Side-chain swaps in a nanobody against a bleomycin resistance family protein

The starting design is a 123-residue nanobody (VHH) that sits against a bacterial protein of the bleomycin resistance family, meeting it through the CDR2 and CDR3 loops. All structures and effects on binding described here are computed rather than measured, and may be mistaken.

Target sequence: MGGSGTDVTKAAVREQITHRWYTRPVLFVADVNRALRFYIDMLGFEKRWHEGDGAGKVCQVNRAECEIILCEDATRRDKARLFVELTGDGLSALRREIVERSVPSEKSWWGYDVIKIVDPDGNELLFPSAE

Starting nanobody sequence: DVQLVESGGGLVQPGGSLRLSCAASGFTIDDYTMGWFRQAPGKEREFIGAIYLGSDVAFYAVSEWGRFTISRDNSKNTLYLQMNSLRPEDTAVYYCAANPGLAIAQPSGVDYWGQGTLVTVSS

Folding the sequences together gives this model.
Amino acid sequence: MGGSGTDVTKAAVREQITHRWYTRPVLFVADVNRALRFYIDMLGFEKRWHEGDGAGKVCQVNRAECEIILCEDATRRDKARLFVELTGDGLSALRREIVERSVPSEKSWWGYDVIKIVDPDGNELLFPSAE
Amino acid sequence: DVQLVESGGGLVQPGGSLRLSCAASGFTIDDYTMGWFRQAPGKEREFIGAIYLGSDVAFYAVSEWGRFTISRDNSKNTLYLQMNSLRPEDTAVYYCAANPGLAIAQPSGVDYWGQGTLVTVSS
Repeated sequence: MGGSGTDVTKAAVREQITHRWYTRPVLFVADVNRALRFYIDMLGFEKRWHEGDGAGKVCQVNRAECEIILCEDATRRDKARLFVELTGDGLSALRREIVERSVPSEKSWWGYDVIKIVDPDGNELLFPSAE
Repeated sequence: DVQLVESGGGLVQPGGSLRLSCAASGFTIDDYTMGWFRQAPGKEREFIGAIYLGSDVAFYAVSEWGRFTISRDNSKNTLYLQMNSLRPEDTAVYYCAANPGLAIAQPSGVDYWGQGTLVTVSS
């Protein structure tokens, strides 16, 4: 049901829902522009939309099927923890990017090996890295 | 001139504690991602942890131990490393590091280094 003429600009466009259950996590950040620099420049996400013609406090970043809403609210102390599943090629690319871009990362154990990346606001991305 | 000057190193017994300081001049540390590395004899510089520019959240290369704590005092333009429960394998030269962006976890991502301060853990 997607149309070729997605009327897409850089402005927010709600994509057609193709599943009955669909989620987009919201991560609270103290500074949305700093968070955008992290997700785009360090982790290769792309900005999908940003309210207020790019000046607002809420935006969405995407990388492949990973969709994250960033919401600026310095009073929120909730820290999210997201498992992000990658293909083998995706995991290889992540390891290369971590080195090339000097991304801080940790090893973690969840019954299997996990690469943990913490954003500047304390939100965690957990990448299963079991062989 | 941009300078990072570490202090607080020295000889300590196993199980002891030290607090390292990194006094910055020539820039405001809150505008930089600030971190700590160490280099044990015969080894490569090893990332310990950092605080991102403008953030109060520290992150660590090995968080499960909980022995090291990084903090920043913007009023003194100083970064700290609190080291507790020290072990002989913590013996190293400890370096303060700064980057005006978000890259810090590798030596190649560091724009400015301190001179280092020696920590020796020995009975």

Numbering runs sequentially along each chain and follows no antibody scheme. In CDR2, binder Y52 lies among target F38, P104, D119 and P120. The backbones of binder L53 and G54 hydrogen-bond to target R34, binder S55 bonds to the backbone of target P120, and binder F59 rests on target P104. In CDR3, binder L102 leans on the target helix bearing R37, F38 and M42, while binder I104 and A105 pair backbone to backbone with S102 in a target loop.

The first step, A103S/I104Y, ranks worse than the start. In CDR3, A103 only grazes target M42, R101 and S102, and I104 holds target S102 through its backbone. The swaps add a hydroxyl and a bulky ring, but the variant cannot be placed reliably, so no contact explains the loss. The start remains the best design so far.

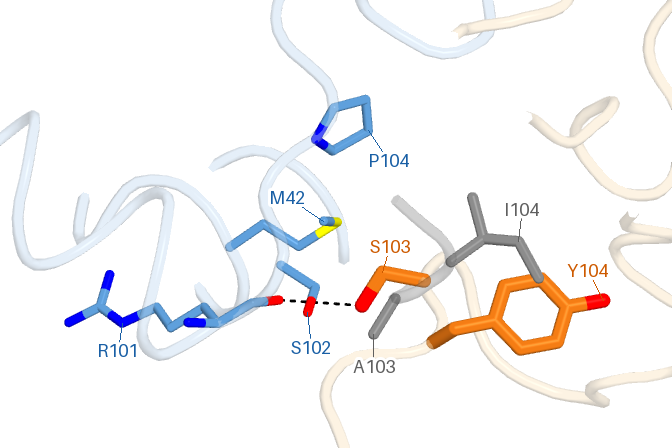
A103S/I104Y, with old side chains in gray, new ones in orange, and target M42, R101, S102 and P104 in blue. Here and below, any dashes link polar atoms that lie close in one sampled model; the description keeps to bonds found in a majority of the models.

L53P/L102F is expected to help, and both swaps are carried forward. Binder P53 gives up the leucine's packing against target R34 but keeps the backbone hydrogen bond, and proline may stiffen CDR2. Binder F102 retains the contacts with target R37, F38 and M42 and also reaches R34 and P120. A broad aromatic ring plausibly covers this largely nonpolar patch better than leucine, although the step does not separate the two swaps.

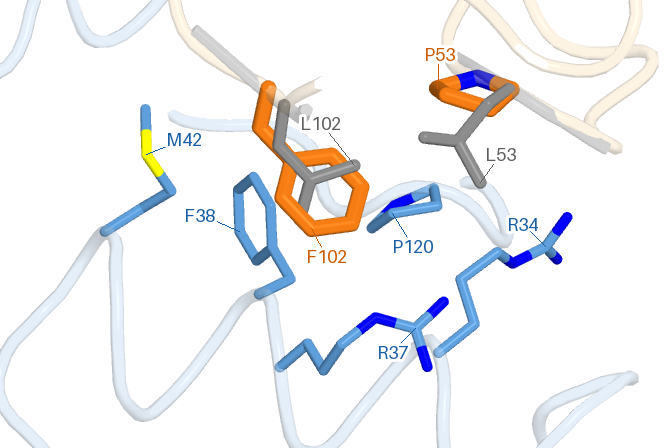
L53P/L102F beside target R34, R37, F38, M42 and P120.

With A105L/Q106K, the design is expected to be a far weaker binder, and the pair is dropped. Beforehand, binder A105 bonds to the backbone of target S102 and nestles against P104, while binder Q106 lies on target S102. No trustworthy arrangement emerges for the variant. Leucine may be too large where the backbones approach so closely, but the new positive charge could also contribute.

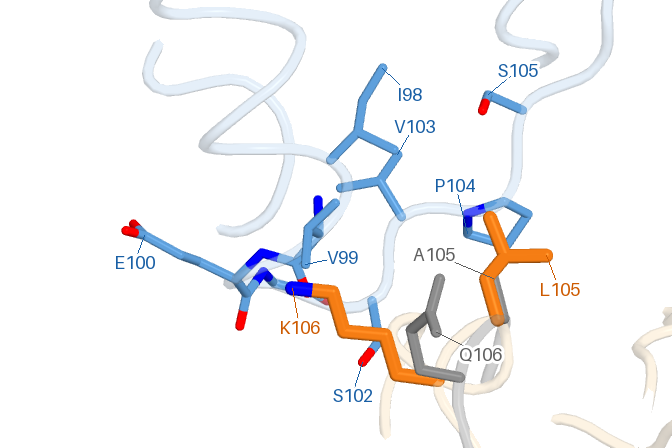
A105L/Q106K laid onto the earlier design's pose, along target residues I98 to S105.

A103G/Q106K ranks better and becomes the best design so far. Binder G103 skims target M42, R101 and S102 as alanine did, and K106 rests on target S102 as glutamine did, so the contacts do not explain the gain. Lysine is evidently acceptable in this setting, which shifts suspicion for the previous loss toward A105L.

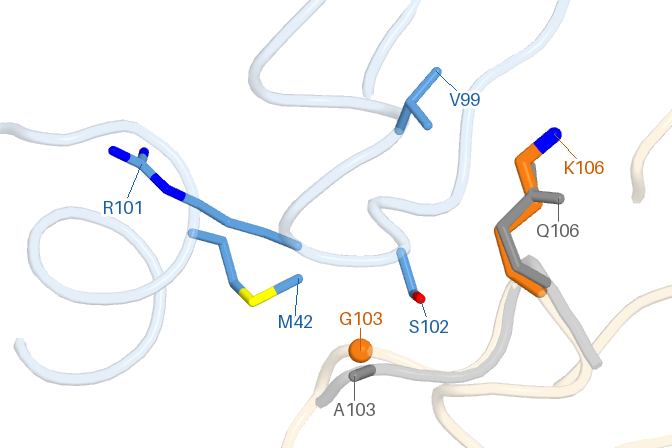
A103G/Q106K near target M42, V99, R101 and S102.

F59Y/S108I is predicted to destabilize the complex greatly and is set aside. Binder Y59 sits on target P104 just as phenylalanine did, and CDR3 position 108 has only a glancing contact with target S102 as either serine or isoleucine. Binder Y52 even gains a hydrogen bond to the backbone of target V118. Nothing here accounts for the drop, and an added hydrogen bond clearly does not guarantee a better rank.

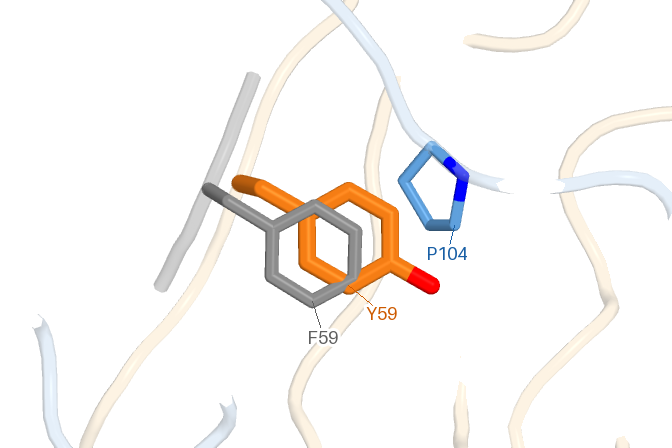
F59Y against target P104.

Y52R/S55E, a pair within CDR2, ranks far worse and is not kept. It replaces the ring that lies among target F38, P104, D119 and P120, along with the small hydroxyl that bonds to the P120 backbone. The variant has no dependable placement. Long, charged side chains probably suit these sites poorly: arginine is an awkward partner for phenylalanine and prolines, and glutamate cannot donate a hydrogen bond as serine does.

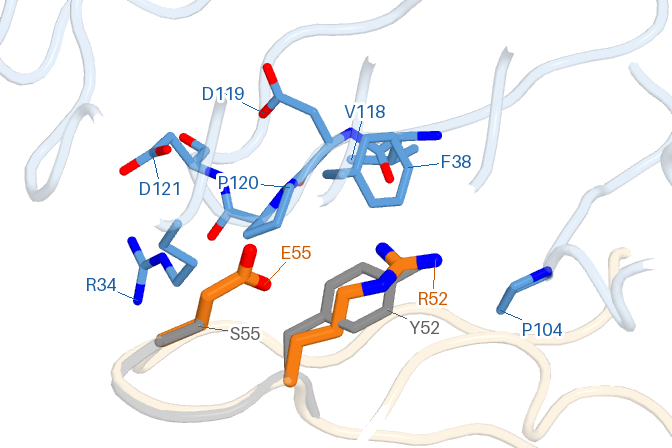
Y52R/S55E laid onto the earlier design's pose, with target R34, F38, P104 and V118 to D121.

Y52F/A105V is expected to hurt badly, leaving the best design so far unchanged. Binder F52 keeps the tyrosine's neighbors and adds target V118. Binder V57 gains contact with target P120 and D121, and the backbone of framework Y60 bonds to target E106. CDR3, however, loosens: V105 only brushes target S102, V103 and P104, binder positions 104 and 105 lose their backbone bonds to target S102, and binder K106 no longer rests there. Branched valine may be prying the loop away, though the missing hydroxyl at position 52 cannot be ruled out.

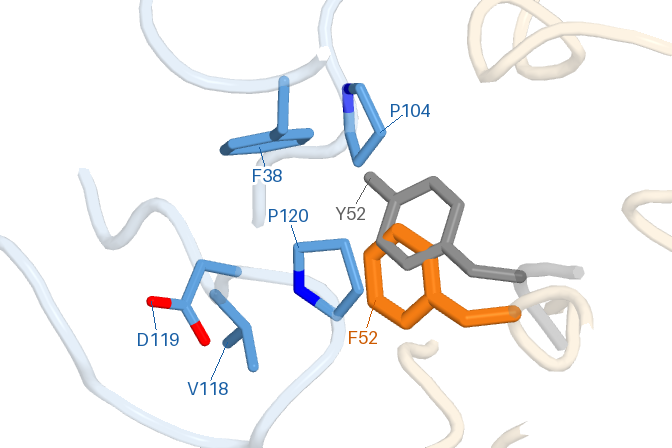
Y52F among target F38, P104, V118, D119 and P120.

For Y52W/A105G the ranking is about level, and neither swap is adopted. Binder W52 occupies the tyrosine's site and hydrogen-bonds to the backbone of target D119. Binder G105 keeps the backbone bond to target S102 but, lacking a methyl group, loses contact with P104. Elsewhere, binder F47 meets target P104, and binder V57 meets target P120 and D121. These gains and losses may cancel.

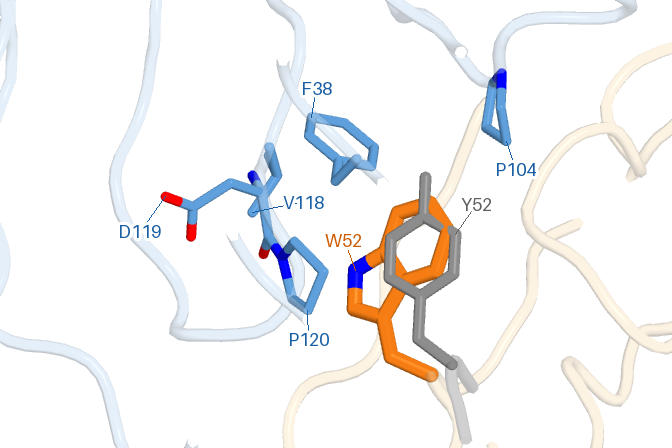
Y52W with target F38, P104, V118, D119 and P120.

Y52W/F102L gives what is expected to be a much weaker binder, so it is discarded. Both original rings touch target F38 and P120, and the variant's position on the target is uncertain. Because tryptophan is tolerated in the preceding step, losing the ring at binder position 102 is a plausible cause. Alternatively, tryptophan may be acceptable only alongside binder G105.

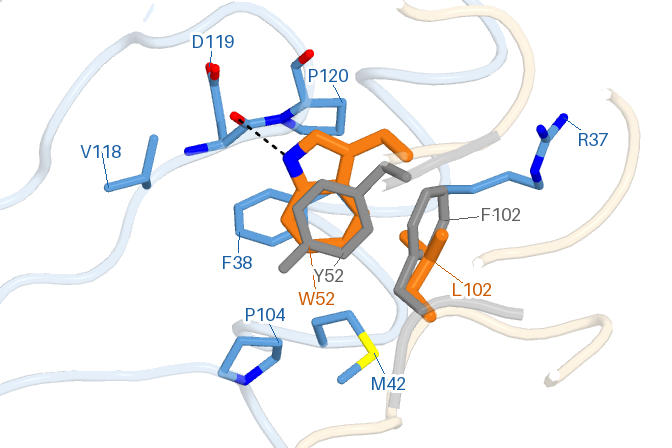
Y52W/F102L with target R37, F38, M42, P104 and V118 to P120.

The pair V57L/A105Q ranks far worse and goes no further. Binder V57 has only marginal contact with target G122, whereas A105 fits closely against target S102 and P104. The new contacts cannot be read with confidence. Crowding by glutamine would fit the results with leucine and valine at position 105, although each comes with a second swap.

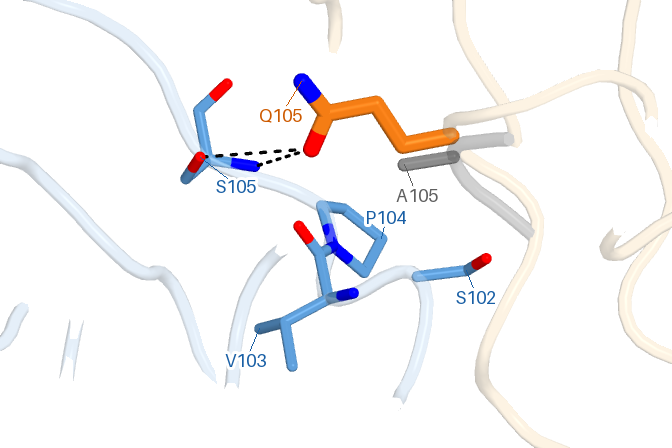
A105Q next to target S102, V103, P104 and S105.

G103K/G109S is predicted to destabilize the complex severely, and both CDR3 glycines stay. Binder G103 lightly touches target M42, R101 and S102, and G109 just reaches target S102. The variant settles into no reliable position. Lysine might be crowded there or repelled by target R101, or the loop might need the flexibility of glycine.

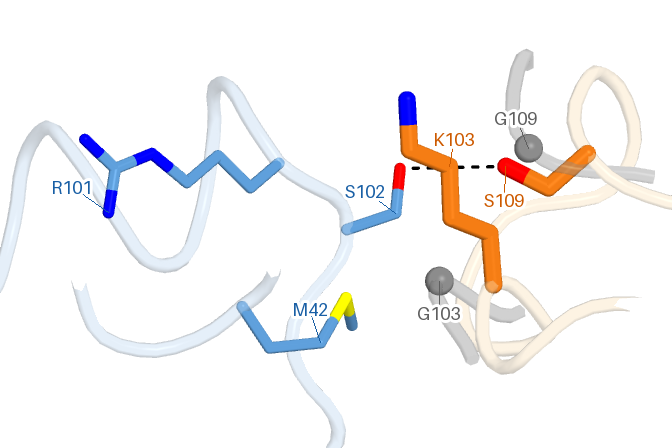
G103K/G109S near target M42, R101 and S102.

F59W/G109R is predicted to stabilize the complex and becomes the best design so far. The larger ring of binder W59 extends from target P104 to E106. Binder R109 lies along target R101 and S102 and hydrogen-bonds to the backbone of E100, near a helix end where exposed carbonyls would suit a positive side chain. Binder Y52 gains a bond to the backbone of target V118, and V57 meets target P120 and D121. Meanwhile, binder I104 and A105 lose their backbone bonds to target S102, and A105 leaves target P104. The new contacts seem to outweigh these losses, with the credit not assignable to either swap alone.

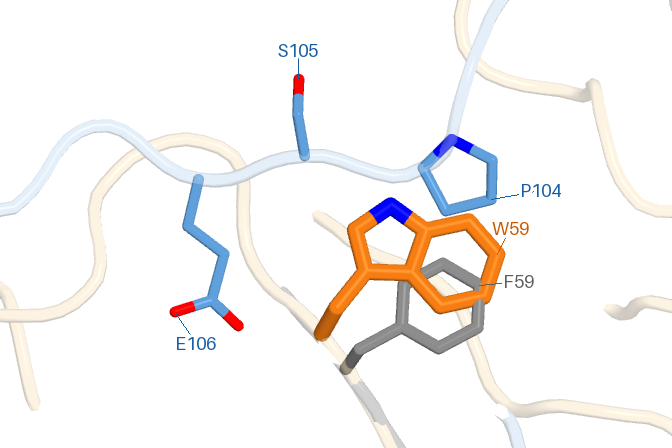
F59W beside target P104, S105 and E106.

G103A/K106Q, which restores two starting residues, is expected to give a stronger binder and is carried forward. Binder A103 remains peripheral, grazing target R101 and S102. By this stage binder K106 bonds to the backbone of target V99, and Q106 keeps that bond while adding one to target S102. An amide can both donate and accept hydrogen bonds, which may suit this spot. The opposite pair of swaps ranks better earlier in the series, so their value depends on the surrounding design.

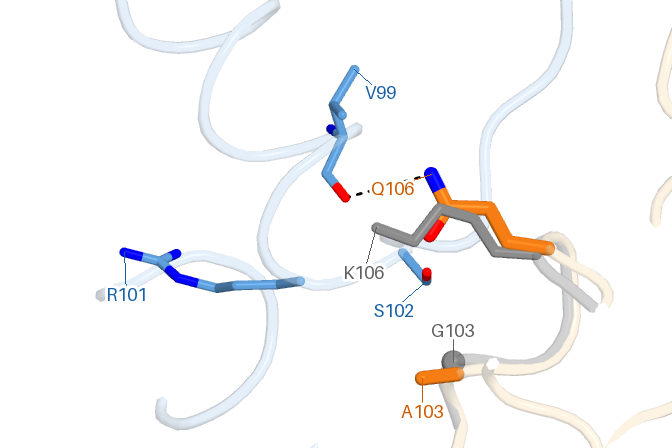
G103A/K106Q with target V99, R101 and S102.

Y52W/R109S ranks far worse and is rejected. Binder W52 trades the tyrosine's contact and backbone bond with target V118 for a bond to the D119 backbone. Binder S109 bonds to target S102 but does not reach E100. In the binder framework, A61 and S63 lose the backbone pairing they have by now formed with target K107, and S63 leaves target E106. New packing of binder Q106 against target S102 apparently cannot compensate, and either swap could be responsible.

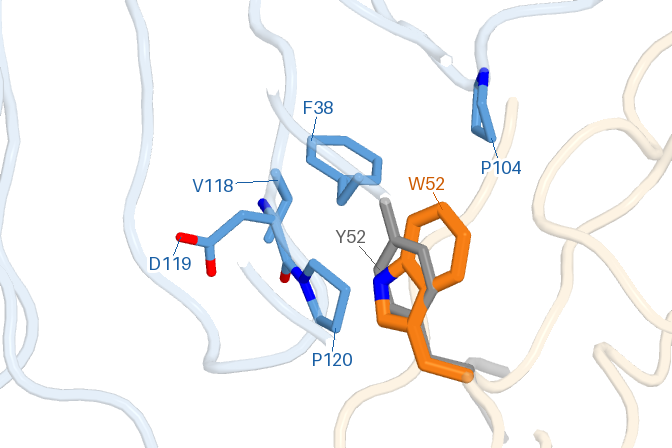
Y52W amid target F38, P104, V118, D119 and P120.

F102Y/Q106T is expected to make little difference, and the best design so far stands. Binder Y102 keeps target F38, M42, P104 and P120 but loses R34 and R37. The shorter binder T106 keeps the bond to target S102 and loses the one to V99. The level result suggests that the retained contacts matter more than those shed.

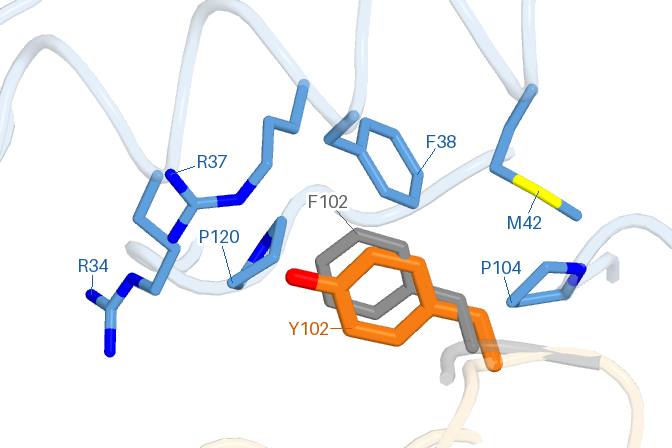
F102Y with target R34, R37, F38, M42, P104 and P120.

The best design overall is the start with L53P/F59W/L102F/G109R. It ranks far better than the start, and its interface is predicted with confidence. Its framework also takes part, with binder Y60, A61, S63 and E64 running along the target strand from E106 to W109.

Final nanobody sequence: DVQLVESGGGLVQPGGSLRLSCAASGFTIDDYTMGWFRQAPGKEREFIGAIYPGSDVAWYAVSEWGRFTISRDNSKNTLYLQMNSLRPEDTAVYYCAANPGFAIAQPSRVDYWGQGTLVTVSS

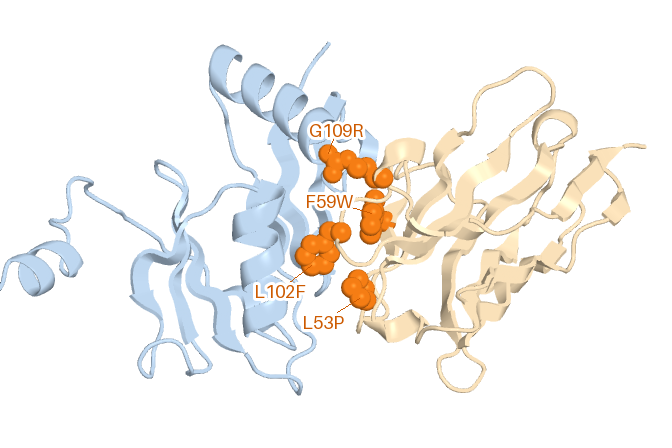
The whole final complex, with the target pale blue, the binder pale orange and side chains that differ from the start as orange spheres.

Since every step changes two residues, preferences at single positions remain inferences. The predictions favor aromatic rings over the target's F38, M42, P104 and P120 surface: tyrosine at binder position 52, phenylalanine or tyrosine at 102, and tryptophan at 59. Around these rings, they favor proline at binder position 53, whose backbone bonds to target R34, and hydrogen bonds to the target backbone from a small serine at 55, glutamine at 106 and a long arginine at 109, together with framework pairing to target K107.

The predictions disfavor variants with anything larger than alanine at binder position 105, with charged residues at 52 and 55, or with lysine at 103. They also count against those carrying serine at 109 or F59Y/S108I, and no variant that replaces binder Y52 ranks better than the design it comes from.